Student: The site on this target, an EVE domain-containing protein from Alkalicoccus, features a tryptophan on a helix, flanked by loops. The binder is an 88-residue minibinder.

Target: MAQQSSSYLLNTNFKYNPEAHEAMLREGKAAAFYSPWKEKIERIQEGDRVFLYQSGTGIVAVGIGSGILDTQEYRGDPEEEYFTPLDQFHILKTPLSAPEMRQAAQSQFMFAQTMIALKQAQSDRLWNYIQENRL

Starting binder: MTTVELRRIITLRYDGQDVNVYLVTAEHRGKRRYAFSVIPADEPVNEDELQGVDLDEFVAEELSPEDKAKYAALKAENPEIFAAVENQ

This is the structural model for those sequences.
Amino acid sequence: MAQQSSSYLLNTNFKYNPEAHEAMLREGKAAAFYSPWKEKIERIQEGDRVFLYQSGTGIVAVGIGSGILDTQEYRGDPEEEYFTPLDQFHILKTPLSAPEMRQAAQSQFMFAQTMIALKQAQSDRLWNYIQENRL
Amino acid sequence: MTTVELRRIITLRYDGQDVNVYLVTAEHRGKRRYAFSVIPADEPVNEDELQGVDLDEFVAEELSPEDKAKYAALKAENPEIFAAVENQ
């Protein structure tokens, strides 16, 4: 079977950490903070699709994993932010709300989670809808 | 090394199945962090795959009025747990 890219829905934690959310959008990156959550960023490989989800709003940005994993200080604590820059980064003209996500992907999501691996069919439907309608 | 402890704090009904809500306590470099996780009740817990969950959003968006009431009671009875998750 040919090797396929993975796809991830990453919650930016806007409700509790709006500064981190804003940095992810400004810098075009996927990031997470403190163990055991920051290590999830290691799963994002070059070519993987990444959808950034804003709590209470929906998908606000998309990009492609760069294959680069890096760390930096967070709130004075060394190496407590892990991040990967996202290639082809796009902020959506209009966020895709939770109901719209369910409709476009023809599936349910537990989007309150930090990071979800999407099945290929869910990802293809969601990605194609966003590319055609929200960029 | 991160150590993880789990405490099931409530069981709720989601999408036709029971889900367990856990308080996750993670310790790394002598500091404790707290999060909620939601896991289907018929699935084993894998500590390496735990997800942090915005439980207020999950409950508001996904649950019946009856389960919203159960959640509200849990919050009222356990303010220290919710404060710990919110203040990190």

Tutor: The structures here are models, so every effect on binding is a prediction too.

Student: What about G52Q, in a binder loop? The glycine's backbone hydrogen-bonds with target T114.

Tutor: It is predicted to be advantageous and becomes the current lead. Glutamine keeps those bonds and packs against the tryptophan, target W37, probably covering surface that glycine cannot.

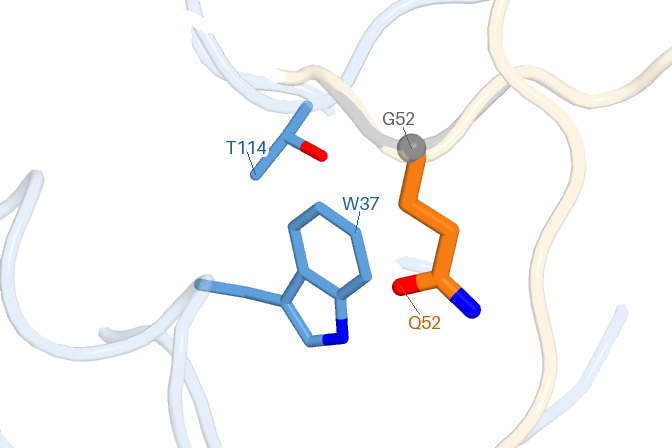
G52Q beside target W37 and T114, with the old side chain gray, the new one orange and target residues blue. Here and below, any dashes link polar atoms that lie close in one sampled model; the discussion ignores those that don't recur across predictions.

Student: And Q51D? The glutamine touches target Q113 and hydrogen-bonds to the T114 and M115 backbones.

Tutor: The prediction is that it is tolerated, leaving the lead unchanged. Aspartate gives up target M115 but bonds to W37 through its backbone and engages T114 further, apparently an even trade.

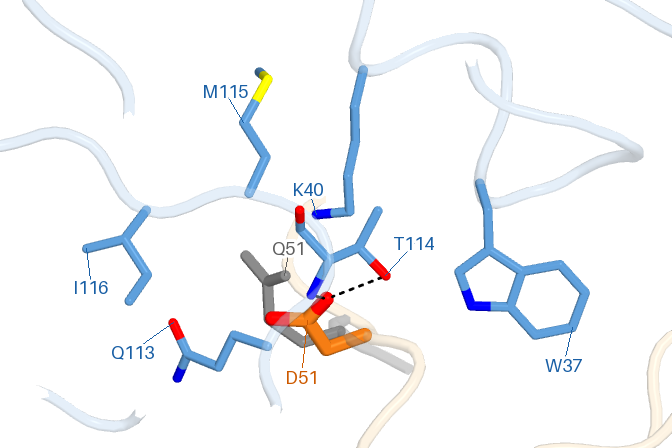
Q51D with target W37, K40 and Q113 through I116.

Student: R33F? This strand arginine rests on target Y34 and forms a salt bridge with D77.

Tutor: That is predicted to be damaging. Phenylalanine finds no steady contact, so the rigid ring seems to return nothing for what is lost.

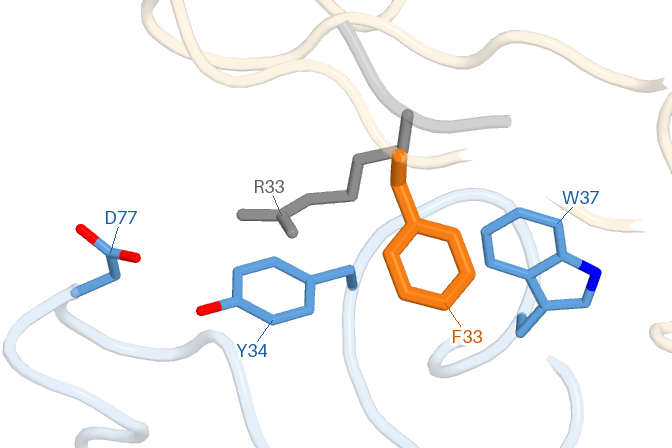
R33F with target Y34, W37 and D77.

Student: What about R33I/Q51D/V53I? Positions 33 and 51 start as before, and the loop valine lies against target A112 and Q113.

Tutor: This variant is predicted to be strongly advantageous and takes the lead. Binder I33 packs on target Y34 and W37, D51 bonds to W37 and T114, and I53 keeps valine's partners. Binder V24 and A26 also reach target W37, and V4 reaches P36. Better nonpolar packing may outweigh the lost salt bridge and backbone bonds, though neither isoleucine is tested alone.

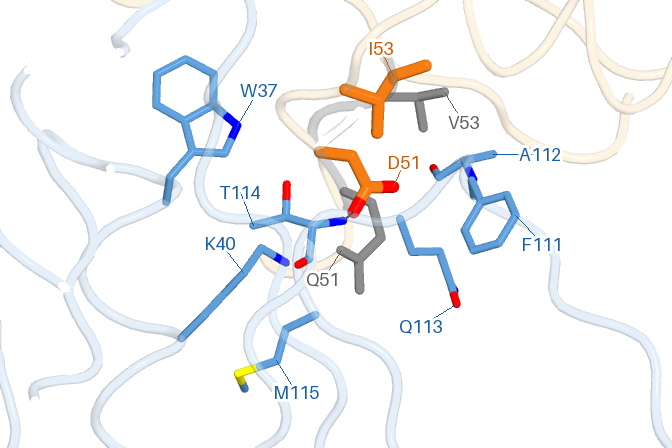
Q51D and V53I with target W37, K40 and F111 through M115.

Student: K31F/E47M/L50I? The lysine engages target Y34 and D77, the glutamate grazes P36, and the leucine touches P36 and bonds to K40 through its backbone.

Tutor: Here the change is predicted to be severely damaging. Binder F31 still touches target Y34 but loses the hydrogen bond and salt bridge, while M47 and I50 leave target P36. Any of these losses could be responsible.

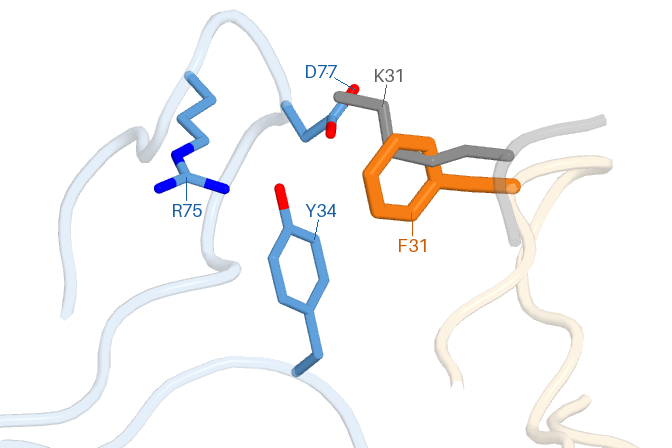
K31F with target Y34, R75 and D77.

Student: E5T/E47R/E49D? Binder E5 has no steady contact, while E47 and E49 only brush target P36 and K40.

Tutor: Predicted to be advantageous, this becomes the current lead. Binder R47 packs on target P36, while T5 and D49 make no lasting contact. Arginine's long chain may suit the proline ring, but the credit belongs to the group.

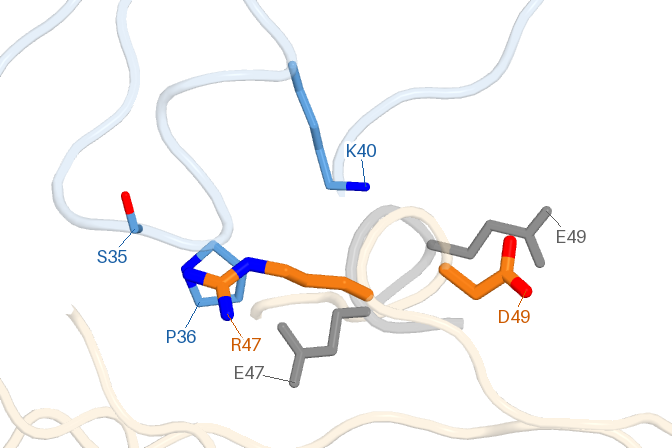
E47R and E49D with target S35, P36 and K40.

Student: Y14F? The strand tyrosine lies against target M110.

Tutor: Removing the hydroxyl is predicted to be damaging. The ring still meets target M110, so the local contacts do not explain it, though binder R47 and D48 lose contacts elsewhere.

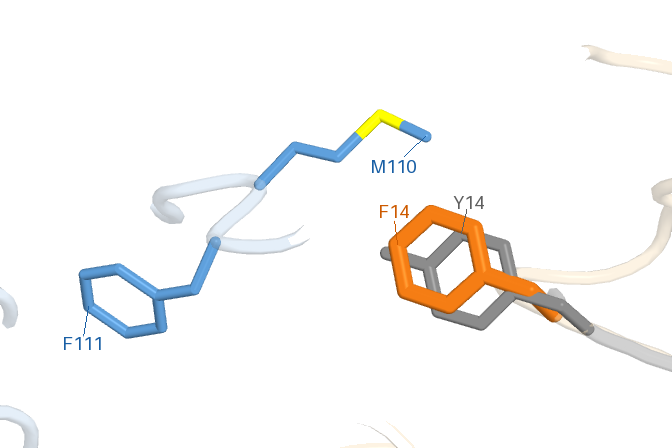
Y14F with target M110 and F111.

Student: P40R/L74F? Neither binder residue touches the target steadily.

Tutor: The pair is predicted to be tolerated, and the lead stays. Both remain off the interface, and gains and losses around binder residues 47 to 49 may cancel.

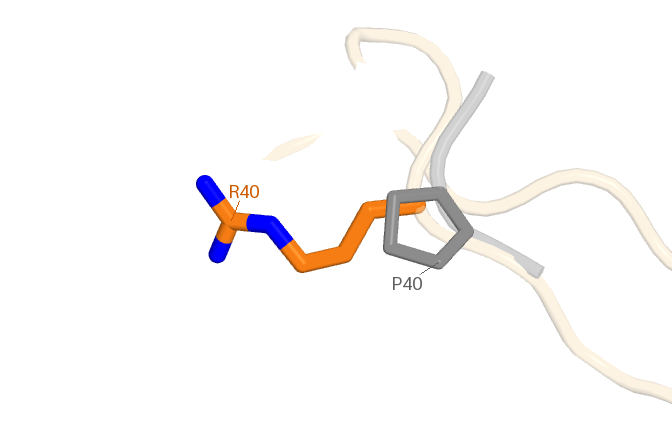
P40R, with no target residue close enough to draw.

Student: N46S/K68R? These binder residues, in a loop and a helix, also lack steady contacts.

Tutor: They are predicted to be advantageous and give a new lead. Neither engages the target, but binder H28 and K31 gain hydrogen bonds to target E80 and Y34. Any effect is presumably indirect.

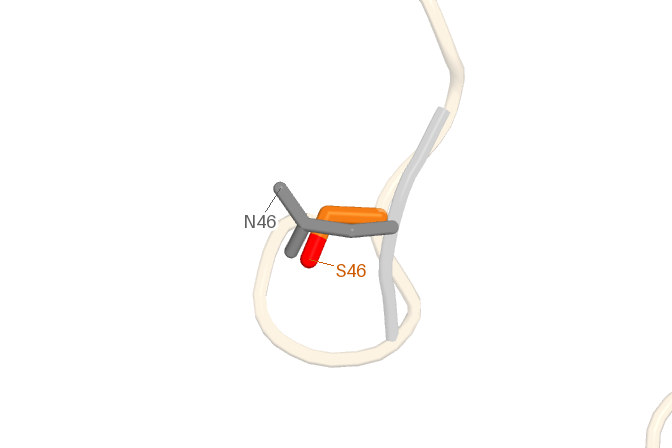
N46S, with no target residue close enough to draw.

Student: D15L/V24F/I53M? The aspartate has no steady partner, the valine touches target W37, and the isoleucine touches A112 and Q113.

Tutor: The combination is predicted to be very damaging, with no reliable binding arrangement. Phenylalanine might crowd target W37, but the substitutions cannot be separated.

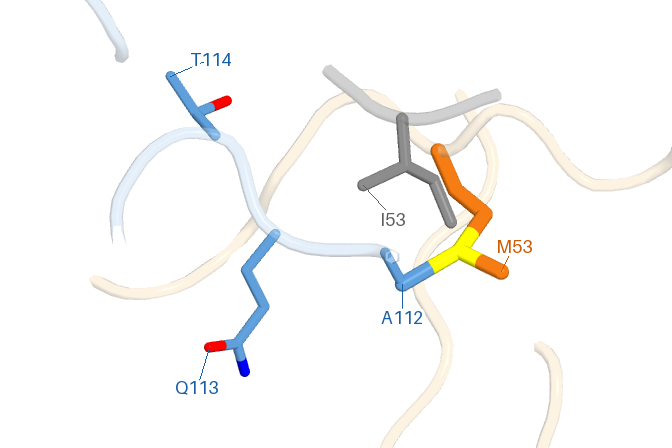
I53M with target A112, Q113 and T114.

Student: R29A/D54E/F58I? The arginine skims target P78, the aspartate pairs with K15 and hydrogen-bonds to S55, and the phenylalanine rests on A112.

Tutor: This variant is predicted to be heavily damaging. Binder A29 has no steady contact, I58 touches target F111 and A112, and E54 trades the salt bridge for bonds to the target's F14 and K15 backbones. The longer acid may overshoot its charged partner.

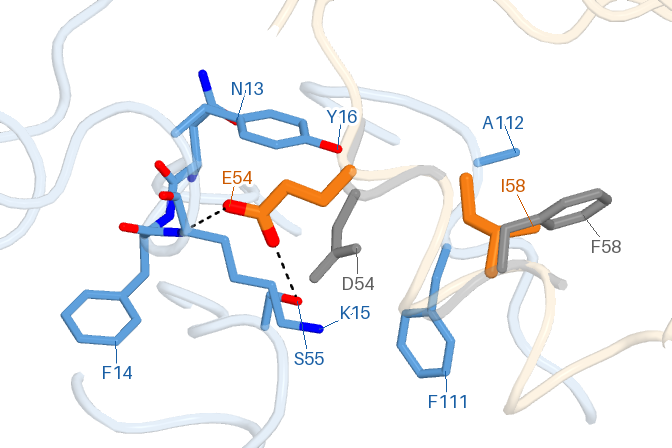
D54E and F58I with target N13 through Y16, S55, F111 and A112.

Student: L55F/E62I/V85F? The leucine grazes target Y16, the valine packs against it, and the glutamate brushes R102, F109 and M110.

Tutor: These are predicted to be severely damaging, and no dependable complex emerges. Two added rings near target Y16 may be too bulky, although E62I could also contribute.

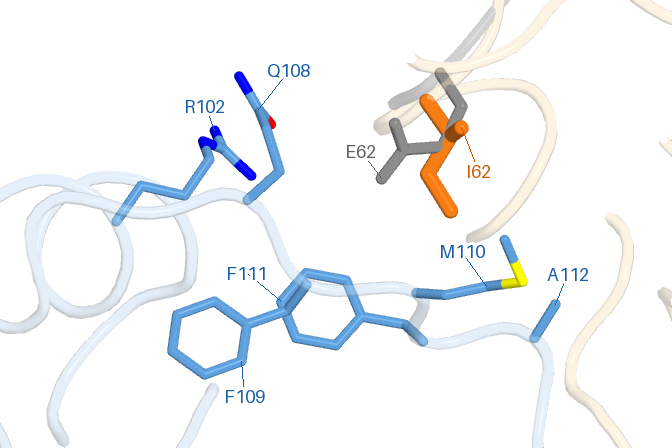
E62I with target R102 and Q108 through A112.

Student: E57D? This helix glutamate packs on target Y53 and S55, and hydrogen-bonds to Y53 and the G56 backbone.

Tutor: Despite keeping the charge, it is predicted to be very damaging, and the binder's placement becomes uncertain. Aspartate is one carbon shorter and probably cannot reach those partners.

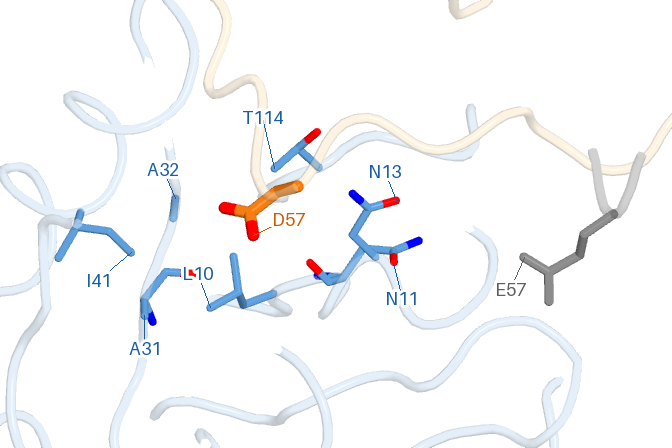
E57D laid onto the earlier design's pose, with target residues including N11, N13 and T114.

Student: L50F? The loop leucine touches target P36, and its backbone bonds to K40.

Tutor: It is predicted to be strongly damaging. Both contacts survive, but binder H28, R47 and E61 lose their links to target E80, P36 and R102. The larger ring may shift how the binder sits.

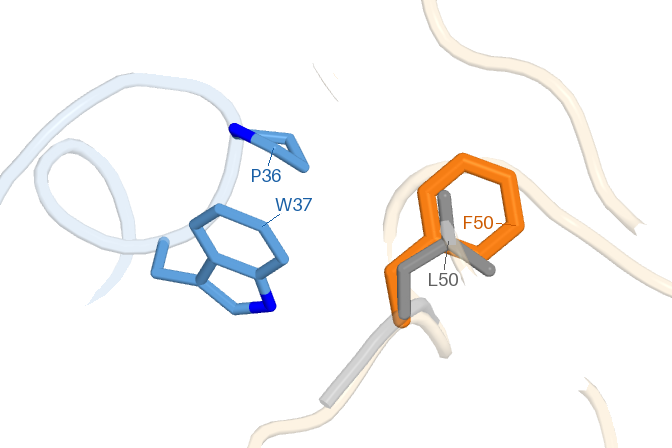
L50F with target P36 and W37.

Student: V19I/R47A/I53V? The valine has no steady contact, the arginine lies on target P36, and the isoleucine on A112 and Q113.

Tutor: The set is predicted to be damaging. Binder I19 only grazes target M110, A47 hardly reaches P36, and V53 loses Q113. Thinner packing is a plausible cause.

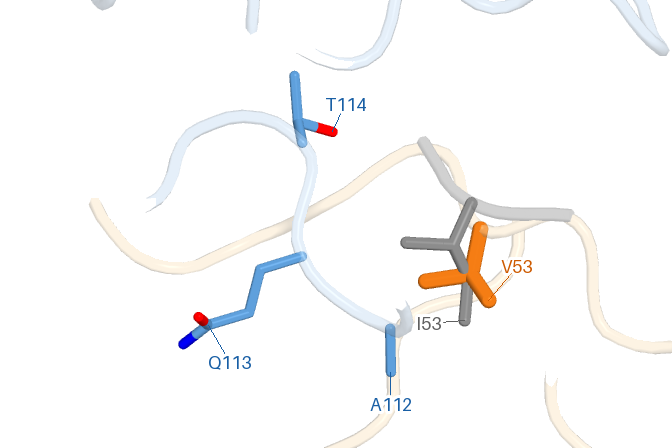
I53V with target A112, Q113 and T114.

Student: F36P? This strand phenylalanine just brushes target Y16.

Tutor: Proline is predicted to be severely damaging, leaving no trustworthy pose. It lacks a backbone NH and may disrupt the strand.

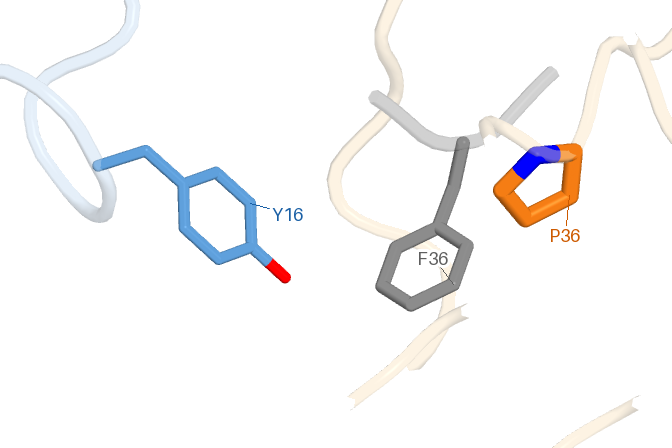
F36P with target Y16.

Student: And F36I, replacing that same ring near target Y16?

Tutor: That too is predicted to be very damaging. Isoleucine makes no steady contact, and binder K31 and E86 stop packing on target Y34 and Y16. Since isoleucine suits strands, the ring itself probably matters, perhaps by supporting the binder's fold.

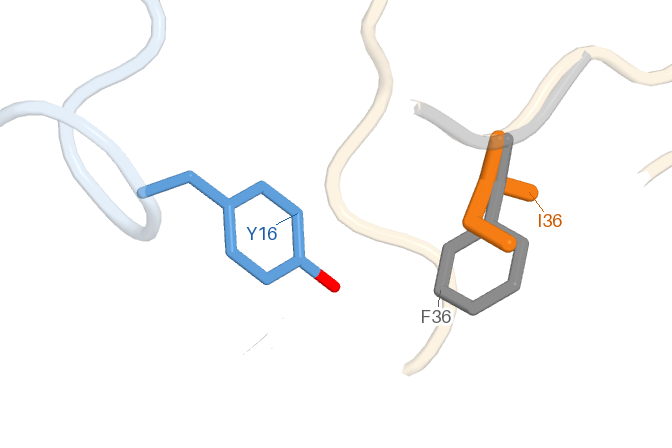
F36I with target Y16.

Student: D51R/F58A? The aspartate contacts target W37, Q113 and T114, and the phenylalanine touches A112.

Tutor: Together they are predicted to be heavily damaging, with no convincing docked structure. Arginine may clash or be repelled by target K40, while alanine may leave a cavity.

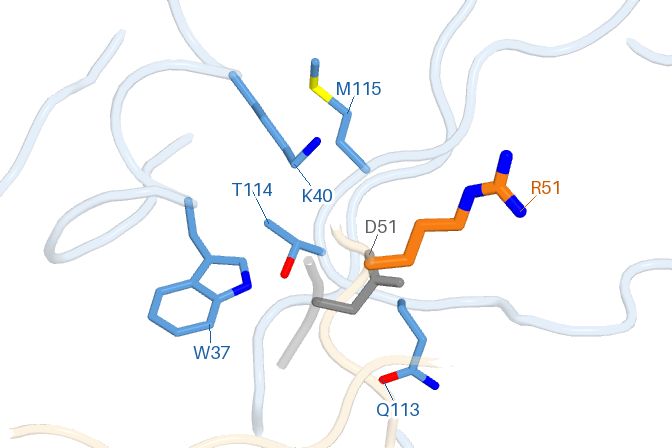
D51R with target W37, K40 and Q113 through M115.

Student: R29Q/D54N/D56P? The arginine skims target P78, both aspartates form salt bridges with target K15, and binder D54 also bonds to target S55.

Tutor: This is predicted to be severely damaging, and the binder finds no settled position. Removing both charges facing target K15 is a likely cause, though proline may also distort the helix.

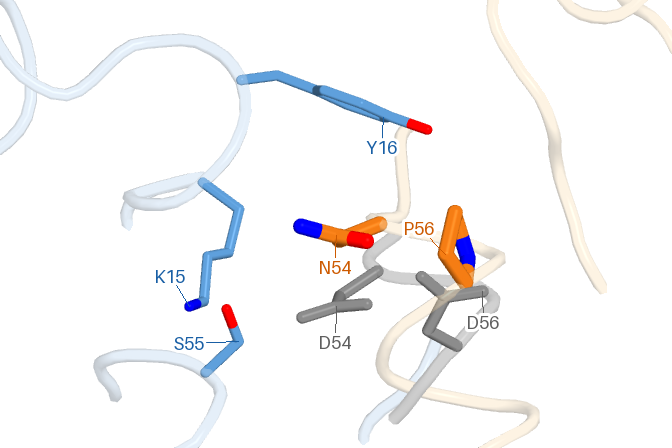
D54N and D56P with target K15, Y16 and S55.

Student: Which design is best overall?

Tutor: The one carrying E5T/R33I/N46S/E47R/E49D/Q51D/G52Q/V53I/K68R. It is predicted to bind far better than the start, with a confidently modelled interface.

Final binder: MTTVTLRRIITLRYDGQDVNVYLVTAEHRGKRIYAFSVIPADEPVSRDDLDQIDLDEFVAEELSPEDRAKYAALKAENPEIFAAVENQ

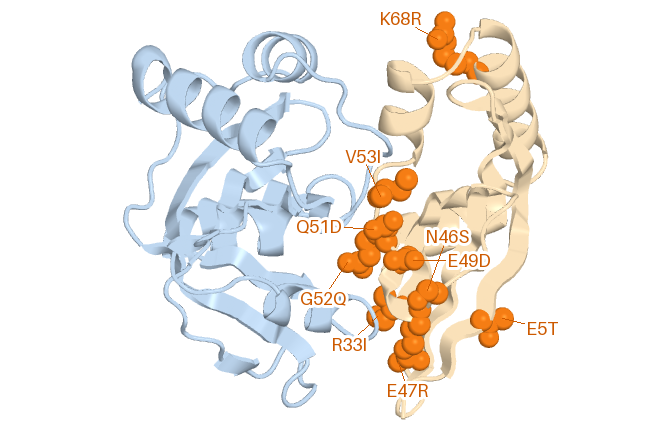
The final complex, with the target pale blue, the binder pale orange and side chains that differ from the start as orange spheres.

Student: So what does this target want from a binder?

Tutor: The predictions favor close packing around target Y34, P36 and W37, supplied by compact nonpolar residues at binder positions 24, 26, 33 and 35, leucine at 50, glutamine at 52 and arginine at 47. Along target A112 to T114, they favor aspartate or glutamine at binder 51, isoleucine at 53 and phenylalanine at 58.

They also favor well-placed charges: binder D54 and D56 against target K15, binder K31 against target D77, and a full-length glutamate at binder 57 for target Y53 and G56. Several of these preferences rest on grouped substitutions and are less certain.

The single substitutions argue for keeping binder Y14 and F36, avoiding phenylalanine at 33 and 50, and never assuming that a similar side chain, such as aspartate at 57, is a safe replacement.